Interviewer: The target is the small subunit of exodeoxyribonuclease 7 from Listeria monocytogenes serotype 4b. Its sequence is: MATKKKTFEEAIAELETIVEALENGSASLEDSLDMYQKGIELTKLCQDKLQSAEKRMAKVVTDAGEEIPFEADGE

The starting design is a 93-residue minibinder: MSPREEMRAIKRRYLRFAQIFAYVKEGGGDDRFLLRAMYRALIGFGKDALANAKDLYARVENAPDRDERLLRYLARLIRHIRKLIGQIEAELA

Structure prediction before any mutation:
């Protein structure tokens, strides 16, 4: 199954579920490894999305020549 | 399952646990919450293996046909498991 369009919010929610399951201690050793590996994938996805957002914010600040008030961040 | 077979099962699980810890440590993930959660899970597995090894040690020690070679093997296995748990705890510190 190809996971092509996972959103930042979906990745964060899955990652939170993985962290809770690992801390819960209910999974087997092998299932814990699988969840950790999935968590690594999700962390990378989140980092890539954040890096893209940081580039856009930096460009907006550079274009304006000053810090930009965050009134447009109702997103 | 005989005491020697039981010891071998505990050892196999310990070796897999050690292998997974090495993998996680070498990977060095950037998500501190994820990494710490995984280390806590691994400590739990280590403590379970330690409890199993100590329980087996007590049963062999108190058996009518006290198997001294098995007791020595179990003592070494217990030390190895404790050491590995300590290494993981140091990563959390």
């Amino acid at each position: 199954m190809a996971t092509k369009k996972k959103t930042f919010e979906e990745a964060i929610a899955e990652l939170e579920t993985i962290v809770e399951a690992l801390e819960n201690g209910s999974a087997s050793l092998e299932d814990s490894l699988d969840m950790y590996q999935k968590g690594i994938e999700l962390t990378k996805l989140c980092q890539d999305k954040l890096q893209s957002a940081e580039k856009r914010m930096a460009k907006v600040v550079t274009d304006a020549g000053e810090e930009i008030p965050f009134e447009a961040d109702g997103e | 399952m005989s005491p020697r077979e039981e010891m071998r099962a505990i050892k196999r699980r310990y070796l897999r646990f050690a292998q997974i810890f090495a993998y996680v440590k070498e990977g060095g993930g950037d998500d501190r919450f994820l990494l710490r959660a995984m280390y806590r899970a691994l400590i739990g597995f280590g403590k379970d293996a330690l409890a199993n090894a100590k329980d087996l040690y007590a049963r062999v020690e108190n058996a009518p046909d006290r198997d001294e070679r098995l007791l020595r093997y179990l003592a070494r296995l217990i030390r190895h498991i404790r050491k590995l748990i300590g290494q993981i705890e140091a990563e959390l510190a």

What is the site like?

Designer: It is mostly helical, with a tyrosine and several aliphatic side chains among polar and charged residues. The binder meets it with helices 1 and 2. All structures and binding outcomes here are computed predictions, and none comes from an experiment. Each mutant is built on, and compared with, the best design so far, called the reference.

Interviewer: Would Y23L/E91Y outcompete the starting design?

Designer: No, it is predicted to lose. Binder Tyr23, on helix 1, lies against target Leu33, Tyr36 and Gln37 and hydrogen-bonds to Gln37, whereas leucine makes no lasting contact. That loss may contribute, but so may E91Y on helix 3, although neither residue there engages the target.

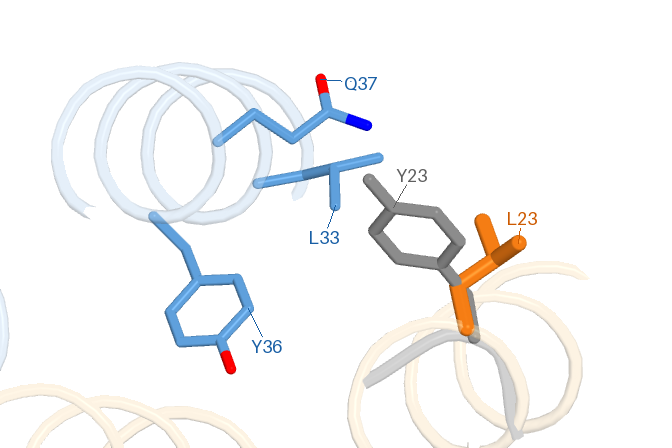
Y23L is shown with the old side chain gray, the new one orange, and target Leu33, Tyr36 and Gln37 blue. Throughout, dashed lines are the polar contacts of just the one model drawn; a bond that most other predictions lack is treated as absent in the text.

Interviewer: Does R13T/E91Q gain or lose affinity?

Designer: Neither; predicted affinity is about the same. Neither position holds a target contact before or after. Elsewhere, binder Tyr23 loses its hydrogen bond and binder Arg40 its salt bridge to target Glu23, suggesting that these links are dispensable here.

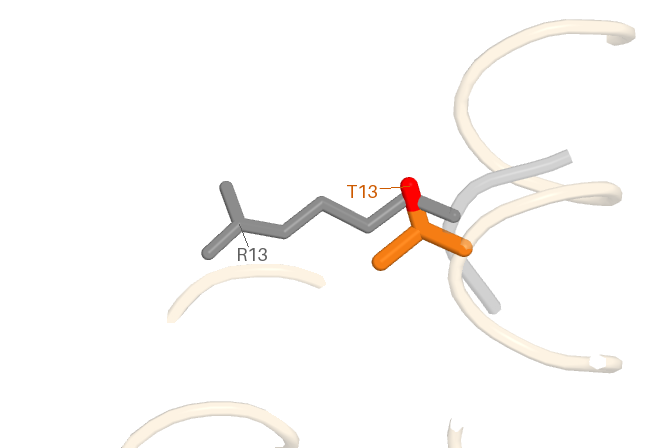
R13T is shown, with no target residue near enough to draw.

Interviewer: True or false: Y23T/F45L would favor binding.

Designer: False; it is predicted to disfavor binding strongly. Binder Thr23 loses the tyrosine's contacts. On helix 2, binder Leu45 retains the phenylalanine's contact with target Ser28 and Leu29 but misses Ser32. Removing both rings may thin the packing too much.

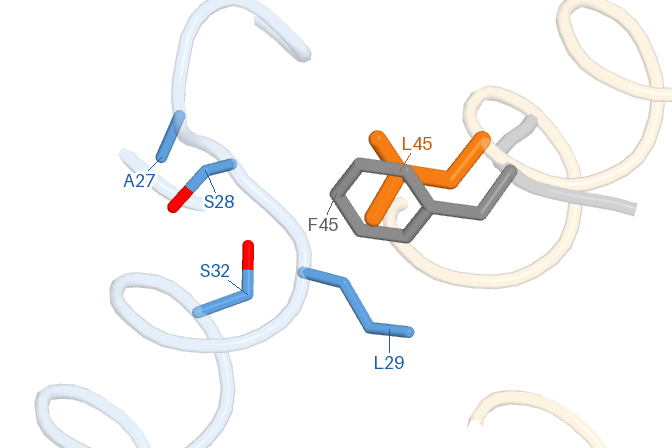
F45L is shown beside target Ala27, Ser28, Leu29 and Ser32.

Interviewer: Can G27T/D31N be regarded as beneficial?

Designer: Yes, it improves modelled binding and becomes the reference. Binder Gly27 has no stable contact, while Thr27 hydrogen-bonds from helix 1 to target Tyr36. In the binder's loop, Asp31 only grazes target Leu15 and Thr43, while asparagine rests against Thr43 and hydrogen-bonds to it. Neutral polar groups seem to suit these target hydroxyls, though either mutation could account for the gain.

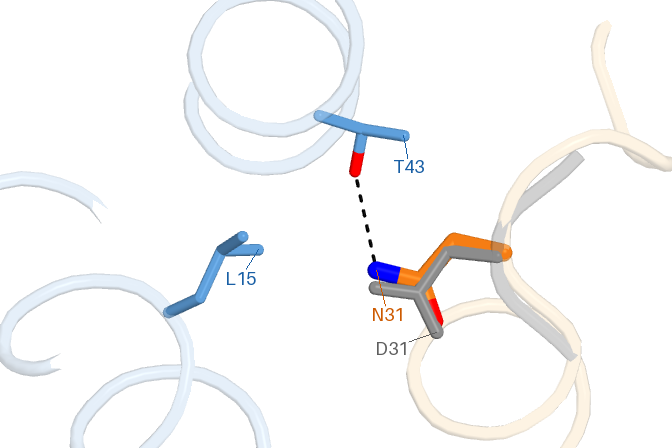
D31N is shown beside target Leu15 and Thr43.

Interviewer: Would Y23N/A37N outcompete this reference?

Designer: No, it is expected to lose badly. In the reference, binder Tyr23 covers target Leu33, Tyr36 and Gln37, and Ala37 on binder helix 2 nestles against target Val19, Leu22 and Glu23. Asparagine may suit these largely nonpolar contacts poorly, but the mutant cannot be placed reliably, so its contacts are unknown.

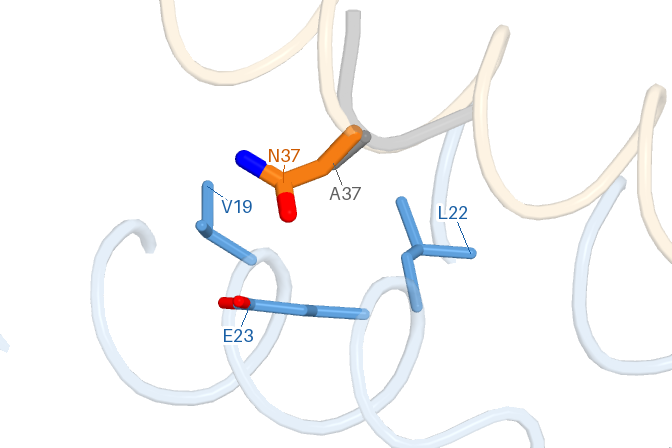
A37N is shown with target Val19, Leu22 and Glu23.

Interviewer: Tell me whether A37I/A41V gains or loses affinity.

Designer: It loses a great deal of predicted affinity. These helix 2 positions keep their partners: binder Ile37 meets target Val19, Leu22 and Glu23, and binder Val41 meets target Leu22. However, binder Met38 leaves target Leu22, and binder Phe45 leaves target Ser32. The branched side chains may prop the helix away where alanines let it sit close.

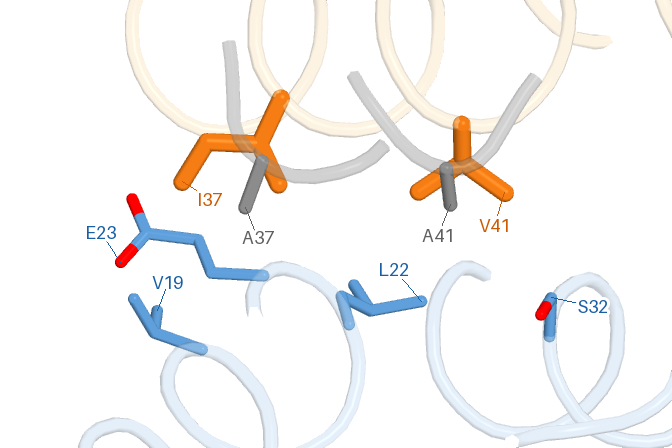
A37I/A41V is shown with target Val19, Leu22, Glu23 and Ser32.

Interviewer: True or false: D30I/F33K would favor binding.

Designer: True, slightly, in the prediction, and it becomes the reference. At the end of helix 1, binder Asp30 only brushes target Thr43 and Gln47, whereas isoleucine settles against target Ile40 and Thr43. On helix 2, binder Phe33 hardly reaches target Val19, whereas lysine lies along it and forms a salt bridge with target Glu16. Added nonpolar contact, charge pairing or both could help.

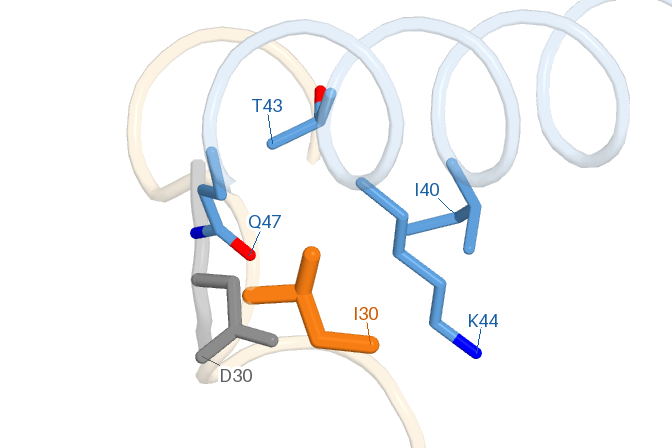
D30I is shown with target Ile40, Thr43, Lys44 and Gln47.

Interviewer: Is I20D/N31M beneficial for engaging the target?

Designer: No, it is predicted to be highly detrimental, with no dependable binding arrangement. Ile20 on binder helix 1 normally meets target Leu29 and Leu33, where burying a carboxylate would probably be costly. Methionine also cannot reproduce binder Asn31's hydrogen bond to target Thr43. Either change may be responsible.

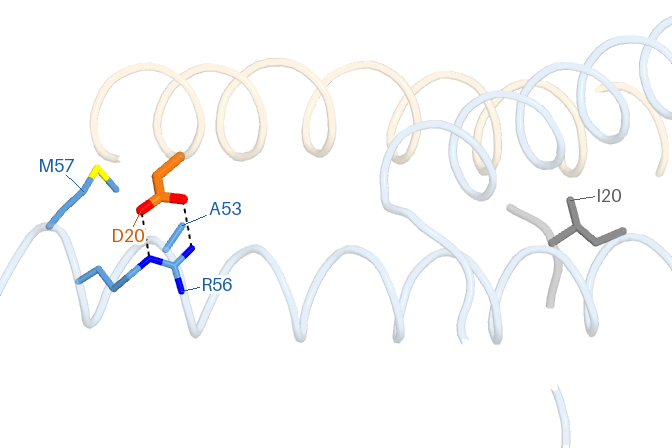
I20D is shown with target Ala53, Arg56 and Met57, with the reference binder overlaid on the mutant's pose.

Interviewer: Would I20N/V24M beat the reference?

Designer: No, it is predicted to fall far behind, and its placement is uncertain. Binder position 20 again turns polar, now without a charge, which may still suit the target's leucines poorly. Binder Val24 sits against target Tyr36, with a backbone hydrogen bond between them, and a longer methionine might crowd that fit.

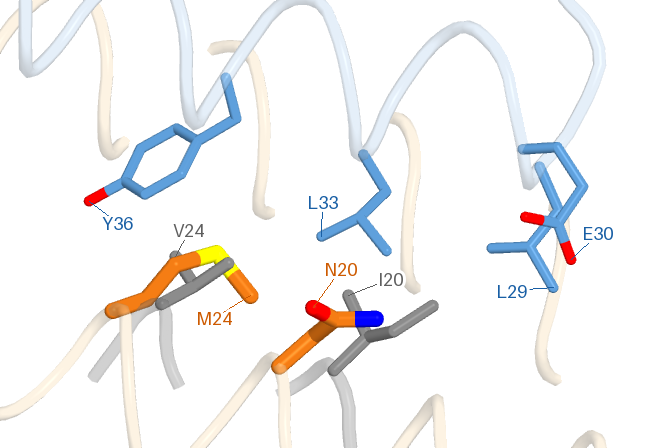
I20N/V24M is shown with target Leu29, Glu30, Leu33 and Tyr36.

Interviewer: Does affinity rise or fall with L34H/A41M?

Designer: Computed affinity falls sharply. In the reference, Leu34 on binder helix 2 fits against target Tyr36, Gly39 and Ile40, and binder Ala41 just reaches target Leu22. Histidine may be too polar, or methionine too bulky, but there is no trustworthy model of this complex to settle it.

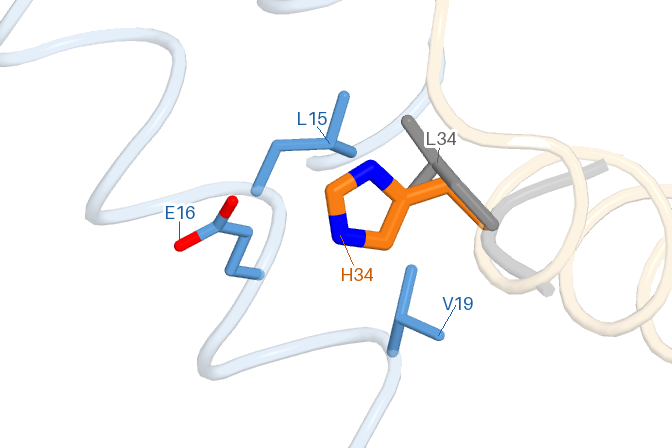
L34H is shown with target Leu15, Glu16 and Val19, with the reference binder overlaid on the mutant's pose.

Interviewer: True or false: Y23L/A51S would favor binding.

Designer: False; predicted binding is essentially unaffected. Binder Leu23 again gives up target Leu33, Tyr36 and Gln37, while position 51 on binder helix 2 stays out of contact. So this reference can do without the ring. The earlier setback with Y23L could reflect its partner, E91Y, or the different starting interface.

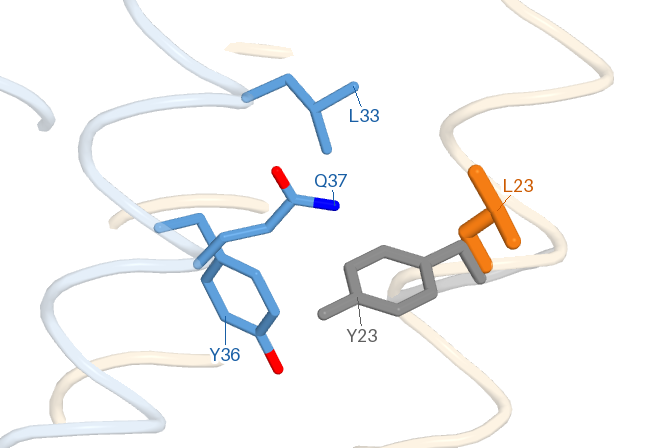
Y23L is shown beside target Leu33, Tyr36 and Gln37.

Interviewer: Can M38V/F45H be considered beneficial?

Designer: No, it is inconsequential in the prediction. Binder Val38 keeps the methionine's contacts with target Leu22 and Tyr36, and binder His45 stays against target Ser28 and Leu29, but both positions lose target Ser32. The histidine adds hydrogen bonds to the target backbone at Ala27 and Leu29, which may compensate.

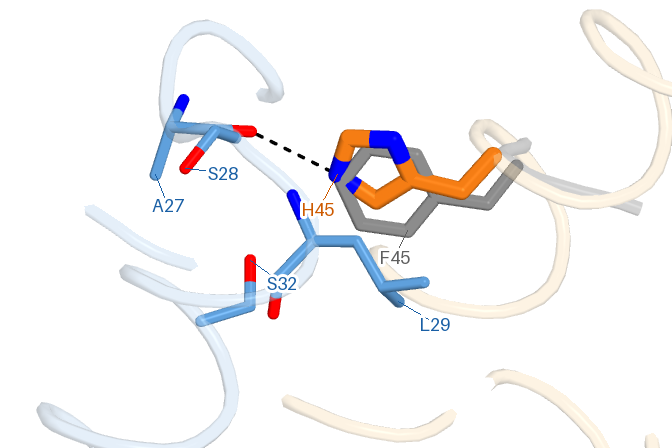
F45H is shown beside target Ala27, Ser28, Leu29 and Ser32.

Interviewer: Would L34V/R40Y outcompete the reference?

Designer: No, it is expected to lose narrowly. The shorter binder Val34 still reaches target Tyr36, but no longer Gly39 or Ile40. Binder Tyr40 makes no lasting contact in place of the arginine's salt bridge to target Glu23. Either loss on helix 2 could explain the small decline.

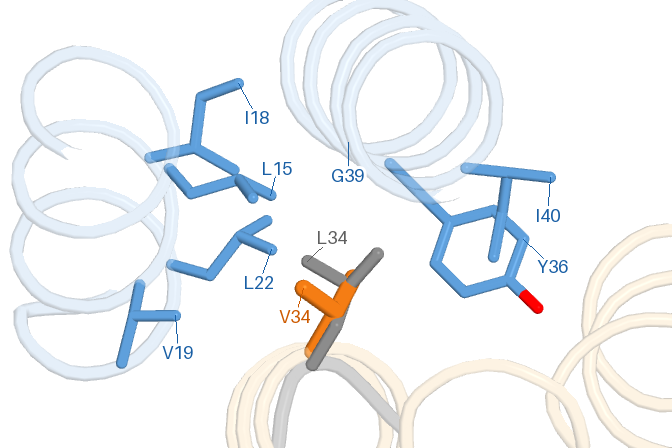
L34V is shown with target residues including Val19, Tyr36, Gly39 and Ile40.

Interviewer: Does Y23F/I78M gain or lose affinity?

Designer: Neither; modelled affinity holds level. Binder Phe23 covers target Leu33, Tyr36 and Gln37 as tyrosine does. This reference already lacks the hydrogen bond to target Gln37, so the hydroxyl probably adds little. Position 78 on binder helix 3 engages the target with neither residue.

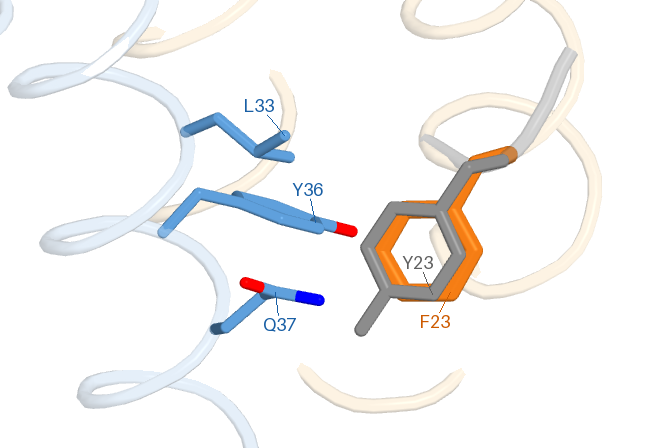
Y23F is shown beside target Leu33, Tyr36 and Gln37.

Interviewer: True or false: A9K/E68K would favor binding.

Designer: False; binding is predicted to stay much the same. These positions, on binder helices 1 and 3, have no persistent target contact before or after. Extra positive charge there appears to offer nothing.

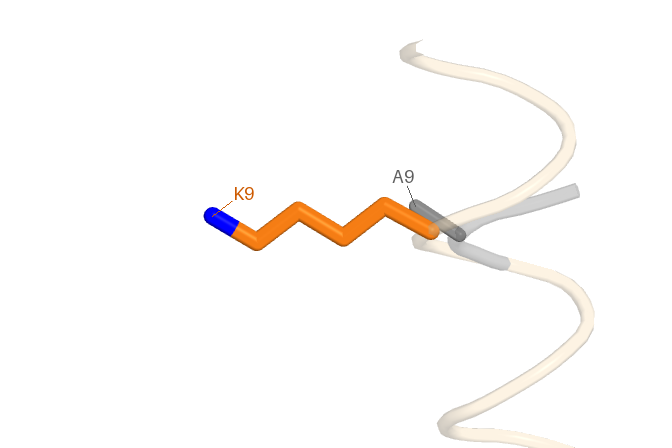
A9K is shown, with no target residue near enough to draw.

Interviewer: Can R13T/F17V be regarded as beneficial?

Designer: Yes, the predicted benefit is slight, and it becomes the reference. On helix 1, binder Phe17 only skims target Leu29, whereas valine packs against it. Binder Thr13 lightly touches the same leucine, where arginine has no regular contact. R13T is neutral alongside E91Q, which suggests the compact valine helps, though no mutant isolates it.

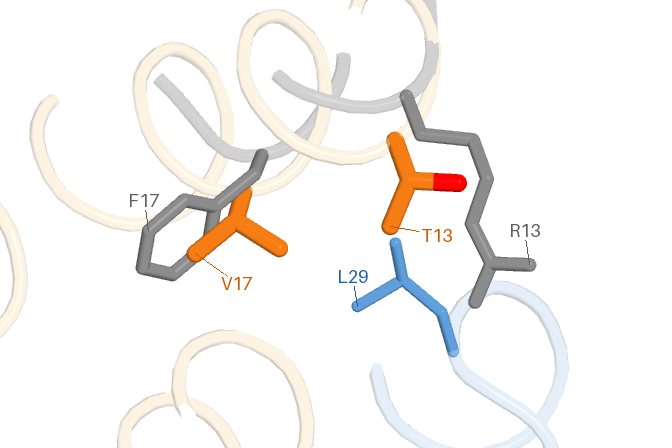
R13T/F17V is shown beside target Leu29.

Interviewer: Which design is best overall?

Designer: This last reference, which combines G27T/D31N, D30I/F33K and R13T/F17V. It is predicted to bind far better than the start, with a confidently modelled interface. Its sequence is: MSPREEMRAIKRTYLRVAQIFAYVKETGGINRKLLRAMYRALIGFGKDALANAKDLYARVENAPDRDERLLRYLARLIRHIRKLIGQIEAELA

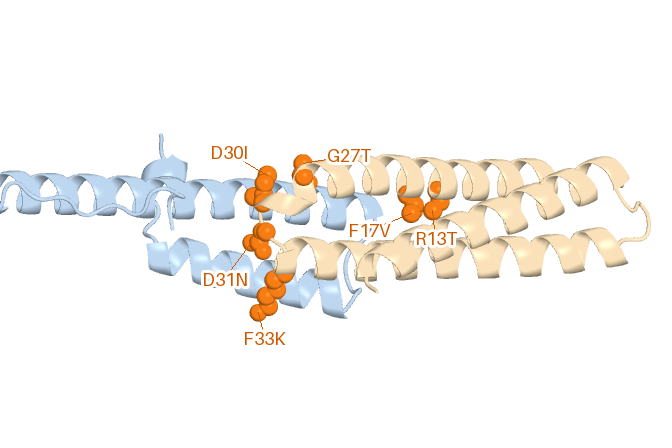
The whole final complex is shown with the target pale blue, the binder pale orange, and side chains that differ from the start as orange spheres.

Interviewer: What does this target want from a binder?

Designer: The predictions favor a close-fitting nonpolar face across two helices. On binder helix 1, Val17 and Ile20 cover target Leu29, with the isoleucine also reaching Leu33. Binder Val24 meets target Tyr36, and binder Ile30 meets target Ile40 and Thr43. Helix 2 supplies Leu34 for target Tyr36, Gly39 and Ile40, and small alanines at 37 and 41 beside target Leu22.

Around that face, they favor neutral hydrogen-bonding groups: binder Thr27 for target Tyr36, and binder Asn31 for target Thr43. Binder Arg16 and Arg40 pair with target Glu30 and Glu23, respectively. Binder Lys33 lies on target Val19, though its salt bridge is absent from the final model.

Binder positions 23, 38 and 45 have some latitude: once the interface is improved, phenylalanine or leucine is tolerated at 23, as is valine at 38 together with histidine at 45. The predictions argue against polar residues at binder positions 20, 34 and 37, bulk at 37 and 41, and removing the rings at 23 and 45 together. Each of those cautions rests on paired mutations, so the share of any single position remains an inference.